Mutations in an antibody Fv designed against methylated-DNA--[protein]-cysteine S-methyltransferase

The target was methylated-DNA--[protein]-cysteine S-methyltransferase from Actinomycetota, or possibly one domain of it: MQRAVRSAPYPTEWGPGWVCWDPTGIVHIDLPGAVRPAADNHTIPPEVSALCASLEAYFAGIGELPAAPGLVARAGTTPWRAAVYRIVSAIVTGTTMTYTEVAAAAARPGAARAVGAAMAANPFAPVIPCHRVVGSDGSLRGYRGGVAMKQRLLAMEGSP

The starting Fv, numbered sequentially along each chain rather than by an antibody scheme, was: VH: QVQLVESGGGLVKPGGSLRLSCAASGFTFGDYSMNWVRQAPGKGLEWVGRIRSKAFSYTTDHAAPVKGRFAISRDDSENTLYLQMNSLKTEDTAVYYCTTNDYTITDGRPIIIDVWGQGTMVTVSS VL: DIQMTQSPSSLSASVGDRVTITCRAGQSIFMKLNWYQQKPGKAPKLLIYAASRLQSGVPSRFSGSGSGTDFTLTISSLQREDFATYYCQQPRRLSSFGGGTKVEIK

Backbone model:
Amino acid sequence: MQRAVRSAPYPTEWGPGWVCWDPTGIVHIDLPGAVRPAADNHTIPPEVSALCASLEAYFAGIGELPAAPGLVARAGTTPWRAAVYRIVSAIVTGTTMTYTEVAAAAARPGAARAVGAAMAANPFAPVIPCHRVVGSDGSLRGYRGGVAMKQRLLAMEGSP
Amino acid sequence: QVQLVESGGGLVKPGGSLRLSCAASGFTFGDYSMNWVRQAPGKGLEWVGRIRSKAFSYTTDHAAPVKGRFAISRDDSENTLYLQMNSLKTEDTAVYYCTTNDYTITDGRPIIIDVWGQGTMVTVSS
Amino acid sequence: DIQMTQSPSSLSASVGDRVTITCRAGQSIFMKLNWYQQKPGKAPKLLIYAASRLQSGVPSRFSGSGSGTDFTLTISSLQREDFATYYCQQPRRLSSFGGGTKVEIK
Repeated sequence: MQRAVRSAPYPTEWGPGWVCWDPTGIVHIDLPGAVRPAADNHTIPPEVSALCASLEAYFAGIGELPAAPGLVARAGTTPWRAAVYRIVSAIVTGTTMTYTEVAAAAARPGAARAVGAAMAANPFAPVIPCHRVVGSDGSLRGYRGGVAMKQRLLAMEGSP
Repeated sequence: QVQLVESGGGLVKPGGSLRLSCAASGFTFGDYSMNWVRQAPGKGLEWVGRIRSKAFSYTTDHAAPVKGRFAISRDDSENTLYLQMNSLKTEDTAVYYCTTNDYTITDGRPIIIDVWGQGTMVTVSS
Repeated sequence: DIQMTQSPSSLSASVGDRVTITCRAGQSIFMKLNWYQQKPGKAPKLLIYAASRLQSGVPSRFSGSGSGTDFTLTISSLQREDFATYYCQQPRRLSSFGGGTKVEIK
């Protein structure tokens, strides 16, 4: 563990995921199956503890993840990326959008490849639900936690 | 004491409309997603629909048999859930329950909330 | 909609018997499966959520197992108060219930 970044686990049946923070706030979410050295977490901030509980409920199938405008704002390093993450965050659980549809909604029709880059850069999956963005042919393309995890999340949420 | 109480049931002719209410007390109603579930006399449970909390922008989902005819809404300031039923059919005859569809956090862990009303009877007949 | 097929539709058993009720989903629902008990004239009561997690206040003779498409509710030693109808439910976005299993005590 780096001295400036701390982490706390959230349990799932696929192993732990992690929420990572520093003095500025939450900086990263690790999906289950990521390998991370054990971290010493003497004091967990209330917002991290709450997010861990929400992620536990989500992966157990007993809750949905609410919108996180603060995390969307942190993830959106440019105005266009912020718009993309806001659009993606509005995709209702159990539904999807295509990369082309997201690009059009973000006022850059034809920018589907740039949407893909924004999905790959998303530090807060699955809270910013980039797993709900799919190819126009229904293909999953890629996912930060792997395509198998993307398929699992979509199936858990009741997407086809 | 946590409680859900349905009201507004009664007799209505096919094609008619009826609005059900569900009054909540003893918990923070606005934090939770809610279901409507119905049960025809002598039959099993049937999910009717869901409305989510403000944190999920009050989005709704409906079962196929009622989609387009029923509308779920809520008034968090009145702690009340509603079911607007239009174009009623004899197949809609049932006891209607409101129930929770959510969890709370207890000791850092998520726990399912299971609260049901006692139901209100809706009869659709000529 | 995900079809939930519950069996048997009814059964008779004696106090102390081990009772097993099954529920099959038309497609994988992972662990998203609830079990409810309903007594005549009363609202349903949650017994099991997430396929195998016991709800607070439910006796330990109730247990749930399974994942994917095939799920089981087990009552290890049937009691007189367990006479009821039991329903499985998948609580995903477009939820659905099984048809129910009426448990009658001989």

All structures and outcomes described here were predicted by computer, and none was tested experimentally.

Round 1. The starting Fv served as the template, and the mutation was light R53H in CDR-L2, where the arginine only grazed target A60. The variant was predicted to bind about as tightly as the template. The histidine made marginal contact with target E13, while light M31 stopped packing against that glutamate. Trading one glancing contact for another at the edge of the interface apparently mattered little, and the template was kept.

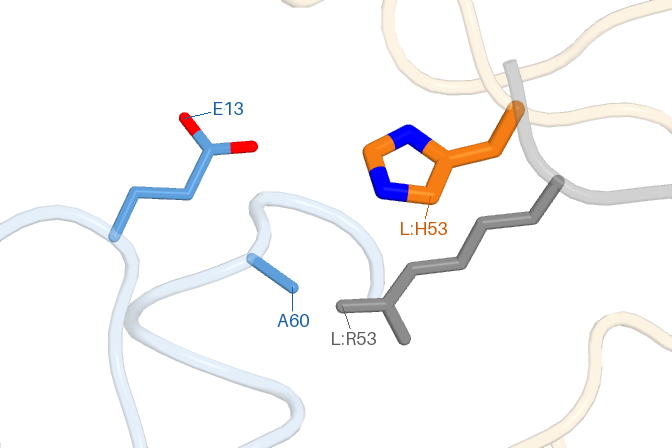
Light R53H is shown near target E13 and A60, with the old side chain in gray, the new one in orange and the target's residues in blue. In every panel, a dashed line is a polar contact in that particular model; the discussion ignores those that don't recur across predictions.

Round 2. Heavy F56Y added a hydroxyl to a CDR-H2 ring that lay against target loop residues E64, L65 and P66. This variant came out behind in the prediction and was dropped. The tyrosine hydrogen-bonded to the backbone of target L65 and still rested on P66, but it no longer packed against E64 or L65. Elsewhere, heavy Y103 gained contact with target I62. A hydroxyl must shed water to enter an interface, and the new bond may not have repaid that cost and the lost packing.

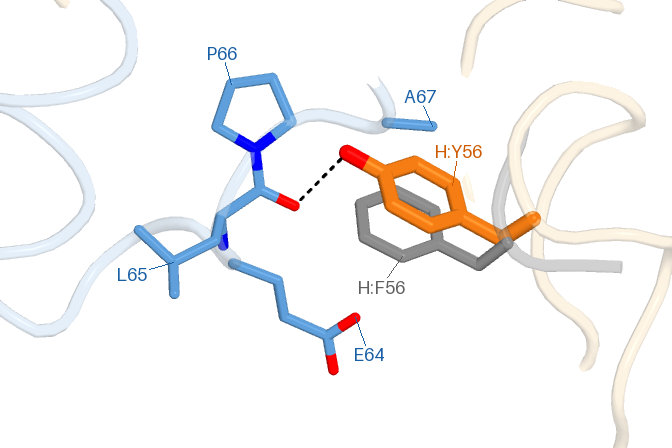
Heavy F56Y is shown with target E64, L65, P66 and A67.

Round 3. Heavy Y103E/I112V was combined with light R53L. In CDR-H3, Y103 had packed against target A57 and G63, and I112 against target I62, while light R53 had only brushed target A60. The variant was predicted to bind far more weakly and was discarded. It could not be placed reliably on the target, so its contacts were unknown. Putting a carboxylate on a nonpolar patch flanked by target E56 and E64 was a plausible liability, as was shortening the isoleucine, but the effects could not be separated.

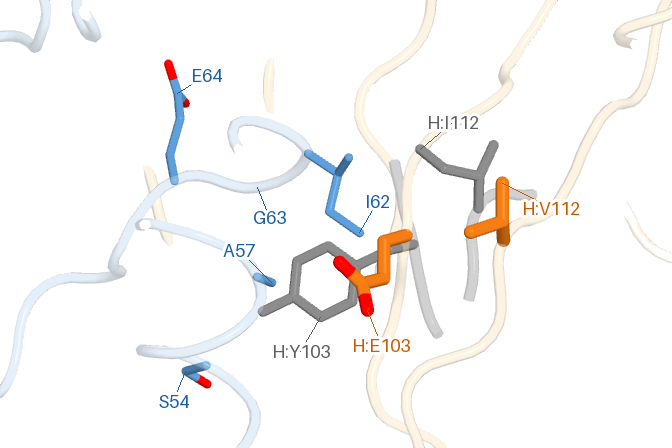
Heavy Y103E/I112V is shown with target S54, A57, I62, G63 and E64, the variant being superimposed on the template's pose.

Round 4. Light R92N replaced a CDR-L3 arginine that hydrogen-bonded to the backbone of target A155, near the end of the C-terminal helix. The prediction put this variant far ahead, and it became the template. The asparagine packed against target E157 and G158, and its neighbor, light R93, gained a hydrogen bond to the backbone of target T93. The shorter polar side chain probably let CDR-L3 settle against the helix end and brought R93 within reach of another target loop.

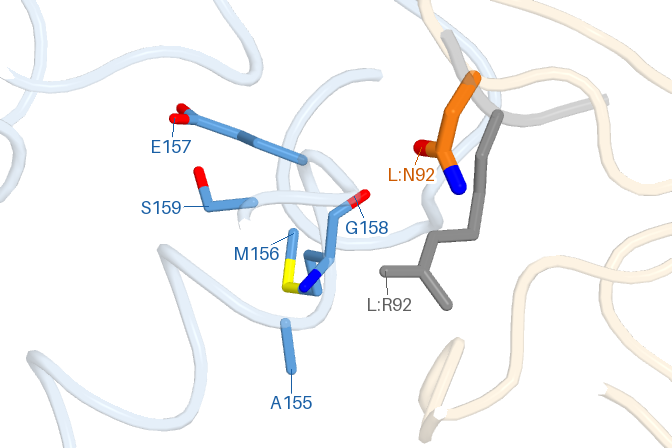
Light R92N is shown with target A155, M156, E157, G158 and S159.

Round 5. Light Q27S shortened a CDR-L1 residue that, in the new template, hydrogen-bonded to the backbone of target S159. Predicted binding was weaker, so the glutamine stayed. The serine made no lasting contact with the target, and the bond from light R93 to target T93 also disappeared. Both side chains can form hydrogen bonds, but serine was presumably too short to reach the target's C-terminal tail.

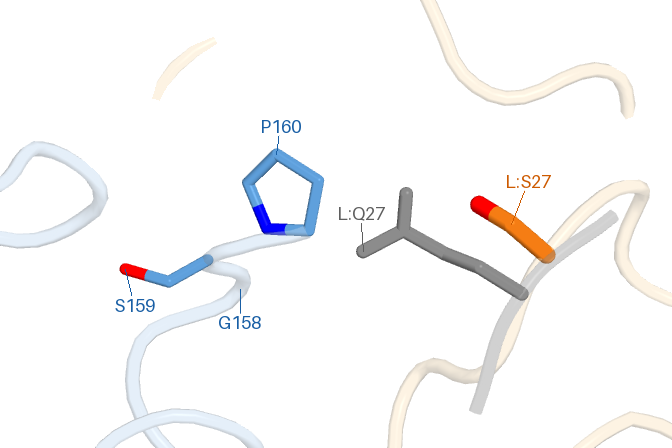
Light Q27S is shown with target G158, S159 and P160.

Round 6. Heavy R52F changed a CDR-H2 arginine that both packed against target E64 and formed a salt bridge with it. The variant fell far behind in the prediction and was not kept. The phenylalanine hardly met E64, which paired with light K32 instead. Light F30 lost contact with target R152, light N92 with target G158, and light R93 lost its bond to target T93. An uncharged ring cannot balance a carboxylate, and the distant losses suggested that removing the salt bridge had shifted the whole Fv.

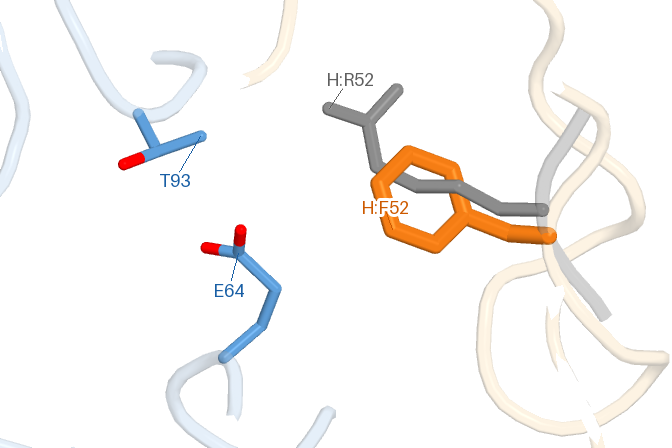
Heavy R52F is shown with target E64 and T93.

Round 7. Heavy R109T was made together with light F30Y/N92S. Heavy R109, in CDR-H3, had packed against target E56 and formed a salt bridge with it. Light F30, in CDR-L1, had nestled among target W14, R152, A155 and M156, and light N92 had lain against target E157 and G158. Much weaker binding was predicted, and the template was unchanged. The threonine had no stable contact, the tyrosine kept the helix contacts but lost W14, and the serine only skimmed its partners. Light R93 exchanged its bond to target T93 for packing on T95. Each mutated position gave something up, so none could be singled out as the cause.

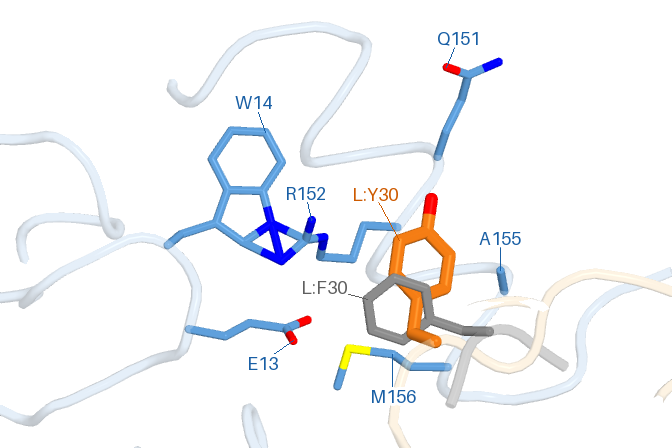
Light F30Y is shown with target E13, W14, Q151, R152, A155 and M156.

Round 8. Heavy R109P with light F30G/N92G altered the same positions, which in the template engaged target E56, the patch around W14 and M156, and E157 and G158, respectively. This combination came out far behind in the prediction, gave no dependable model of the complex and was set aside. It removed a charge, an aromatic ring and an amide at once. Proline also restricts a backbone while glycine loosens it, so altered loop shapes may have added to the loss.

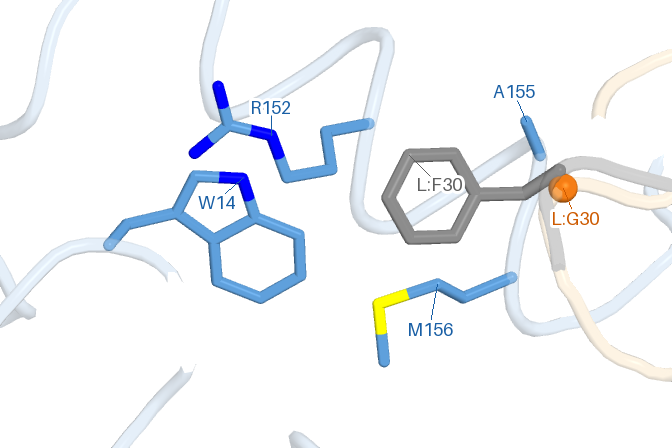
Light F30G is shown with target W14, R152, A155 and M156, the variant being superimposed on the template's pose.

Round 9. Light N92V changed only the asparagine that packed against target E157 and G158. The variant was predicted to bind far more weakly, and N92 was retained. The valine kept contact with E157 but not G158. Light R93 moved its backbone hydrogen bond from target T93 to G94, and light R53 gained a salt bridge with target E56. Valine is close to asparagine in size, so its branched shape and lack of polar groups were the likelier problems beside the exposed backbone of a helix end.

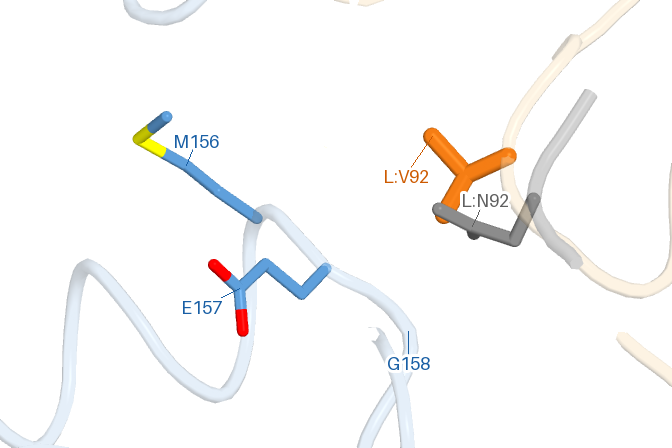
Light N92V is shown with target M156, E157 and G158.

Round 10. Heavy P110K replaced a CDR-H3 proline that sat against target E56, A57 and I62. The prediction left this variant far behind, and it was not carried forward. The lysine formed a salt bridge with E56 and still packed against A57 and I62, although heavy R52 lost its packing on target E64. These contacts did not explain so large a drop. The proline may have held the loop in shape, and another positive charge may have added little where heavy R109 already paired with E56.

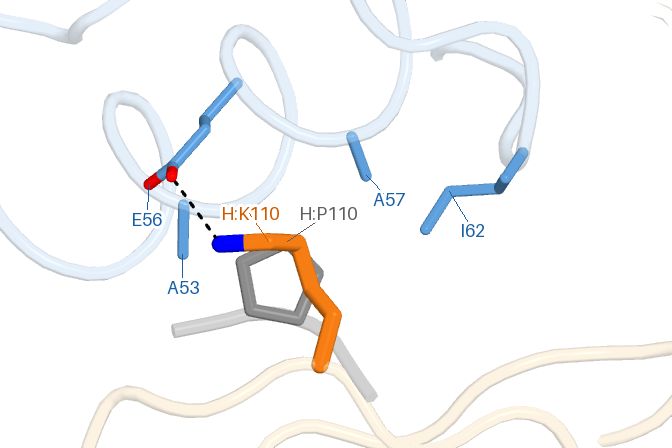
Heavy P110K is shown with target A53, E56, A57 and I62.

Round 11. Heavy I105V/I111T, both in CDR-H3, was combined with light R53H. Heavy I105 had packed against target A53, heavy I111 had made no persistent contact, and light R53 formed a salt bridge with target E13 in this template. The variant was predicted to bind more tightly and became the template. The valine still packed against A53, the threonine lightly touched target I62, and the histidine hydrogen-bonded to E13. Heavy R50 gained a salt bridge with target E64 and light Q27 a bond to the backbone of target G158, while heavy F56 lost packing on E64 and light N92 on G158. A small resettling that improved polar contacts may have been responsible. Light R53H alone had been neutral in round 1, but on a different template, so the gain could be credited only to the combination.

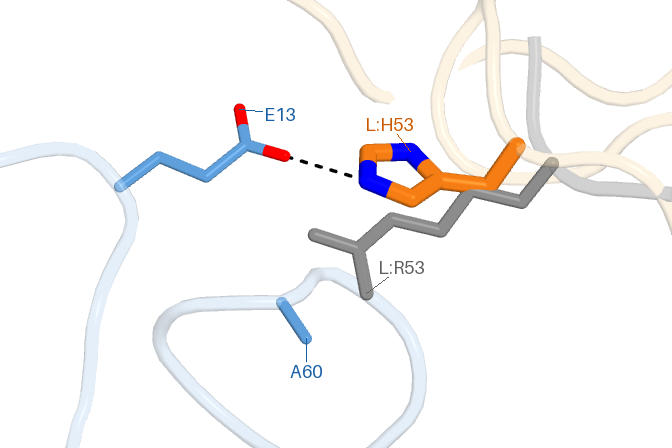
Light R53H is shown with target E13 and A60.

Round 12. Light I29G removed a CDR-L1 side chain that had only slight contact with target A155 and M156. Predicted binding was far weaker, no trustworthy pose emerged, and the isoleucine was kept. Such slight contacts could hardly account for the result. In light chains of this kind, the residue usually points inward and anchors CDR-L1, so glycine probably loosened the loop that presented light F30, M31 and K32 to the target.

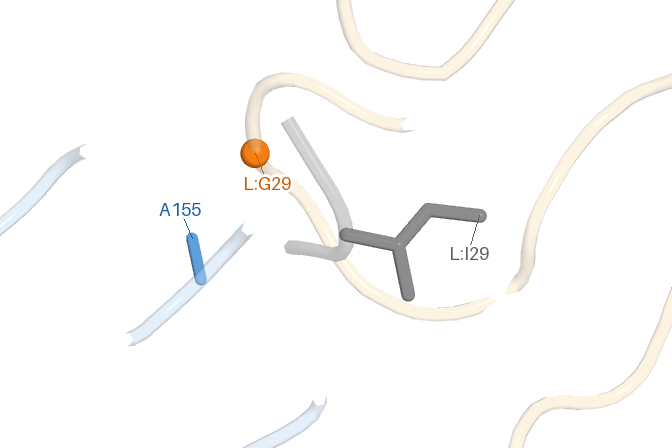
Light I29G is shown with target A155.

Round 13. Heavy G108S was joined with light I29F/R93S. Heavy G108, in CDR-H3, had grazed target A53 and E56, and light I29 had grazed target A155 and M156. Light R93 had packed against target V92 and T93 and hydrogen-bonded to the T93 backbone. The variant came out far behind in the prediction and was dropped, its position on the target being uncertain. Serine at light 93 was probably too short to keep the arginine's contacts, and the other mutations could have crowded or reshaped their loops, but their shares were unknown.

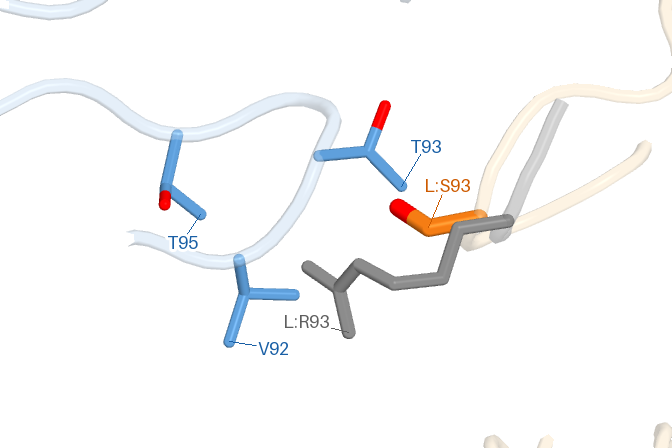
Light R93S is shown with target V92, T93 and T95, the variant being superimposed on the template's pose.

Round 14. Heavy P110L placed a larger nonpolar side chain where the proline now packed against target helix residues E56 and A57. The variant was predicted to bind much more weakly, and no reliable arrangement of the complex was found. The proline stayed. Since both charged lysine and hydrophobic leucine had fared badly here, the position probably depended on proline's compact ring or its constraint on the CDR-H3 backbone.

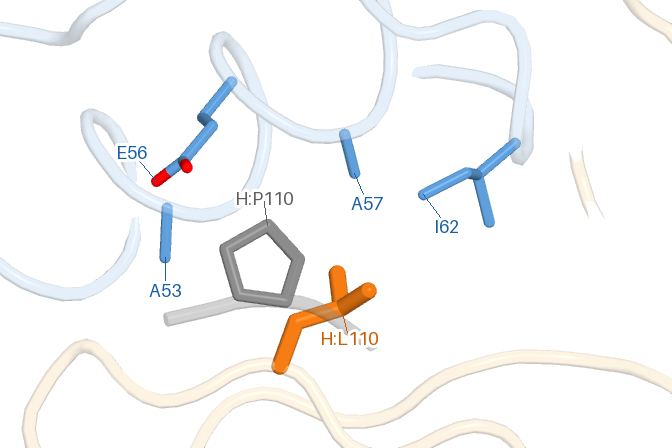
Heavy P110L is shown with target A53, E56, A57 and I62.

Round 15. Light N92V was tried on the current template, in which the asparagine hydrogen-bonded to the backbone of target M156 and packed against E157. As in round 9, it fell far behind in the prediction and was not adopted. The valine only brushed target M156, E157 and G158. Heavy F56 regained packing on target E64, but heavy R50 lost its salt bridge there, and light I2 and Q27 lost their contacts with target G158. Valine's side chain cannot form hydrogen bonds, which supported the inference that this helix end suited a compact amide.

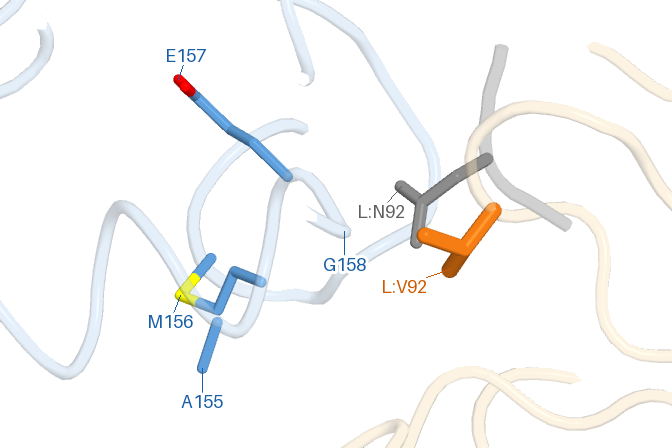
Light N92V is shown with target A155, M156, E157 and G158.

The best design overall was the template from round 11, carrying heavy I105V/I111T and light R53H/R92N. It was predicted to bind far more tightly than the starting Fv, with a confidently modelled interface.

Its sequence was: VH: QVQLVESGGGLVKPGGSLRLSCAASGFTFGDYSMNWVRQAPGKGLEWVGRIRSKAFSYTTDHAAPVKGRFAISRDDSENTLYLQMNSLKTEDTAVYYCTTNDYTVTDGRPTIIDVWGQGTMVTVSS VL: DIQMTQSPSSLSASVGDRVTITCRAGQSIFMKLNWYQQKPGKAPKLLIYAASHLQSGVPSRFSGSGSGTDFTLTISSLQREDFATYYCQQPNRLSSFGGGTKVEIK

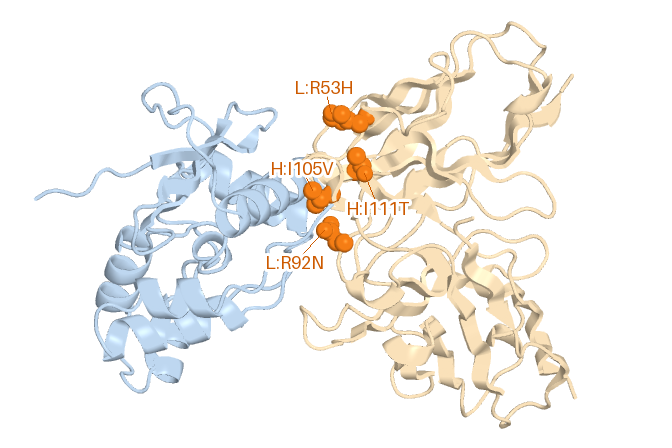
The whole final complex is shown with the target in pale blue, the Fv in pale orange and the side chains that differ from the start as orange spheres.

Against this target, the predictions favored a heavy chain that met acidic residues with arginines and covered the nonpolar surface beside them. Heavy R50 and R52 paired with target E64, and heavy R109 with target E56. Heavy Y103, V105, P110 and I112 together covered target A53, A57, I62 and G63, with framework residue light Y49 also on I62. At heavy 56, phenylalanine was preferred to tyrosine against target P66.

In the light chain, the predictions favored hydrophobic packing on the target's C-terminal helix, bordered by polar side chains of the right length to reach exposed backbone. Light F30 lay among target W14, R152, A155 and M156, and light M31 and K32 packed against target G61 and M156. The amide of light N92 suited the helix end at target M156 and E157, light Q27 reached target G158 and S159, and light R93 reached target T93. Light 53, near target E13, tolerated arginine or histidine.

The predictions disfavored an uncharged ring at heavy 52, a short serine at light 27, and a long arginine or nonpolar valine at light 92. They also disfavored replacing the likely loop supports, heavy P110 and light I29, even when the old residue barely met the target or the new one added a salt bridge. The support for heavy Y103, R109 and I112 and light F30 and R93 was less direct, because those residues were mutated only in combinations.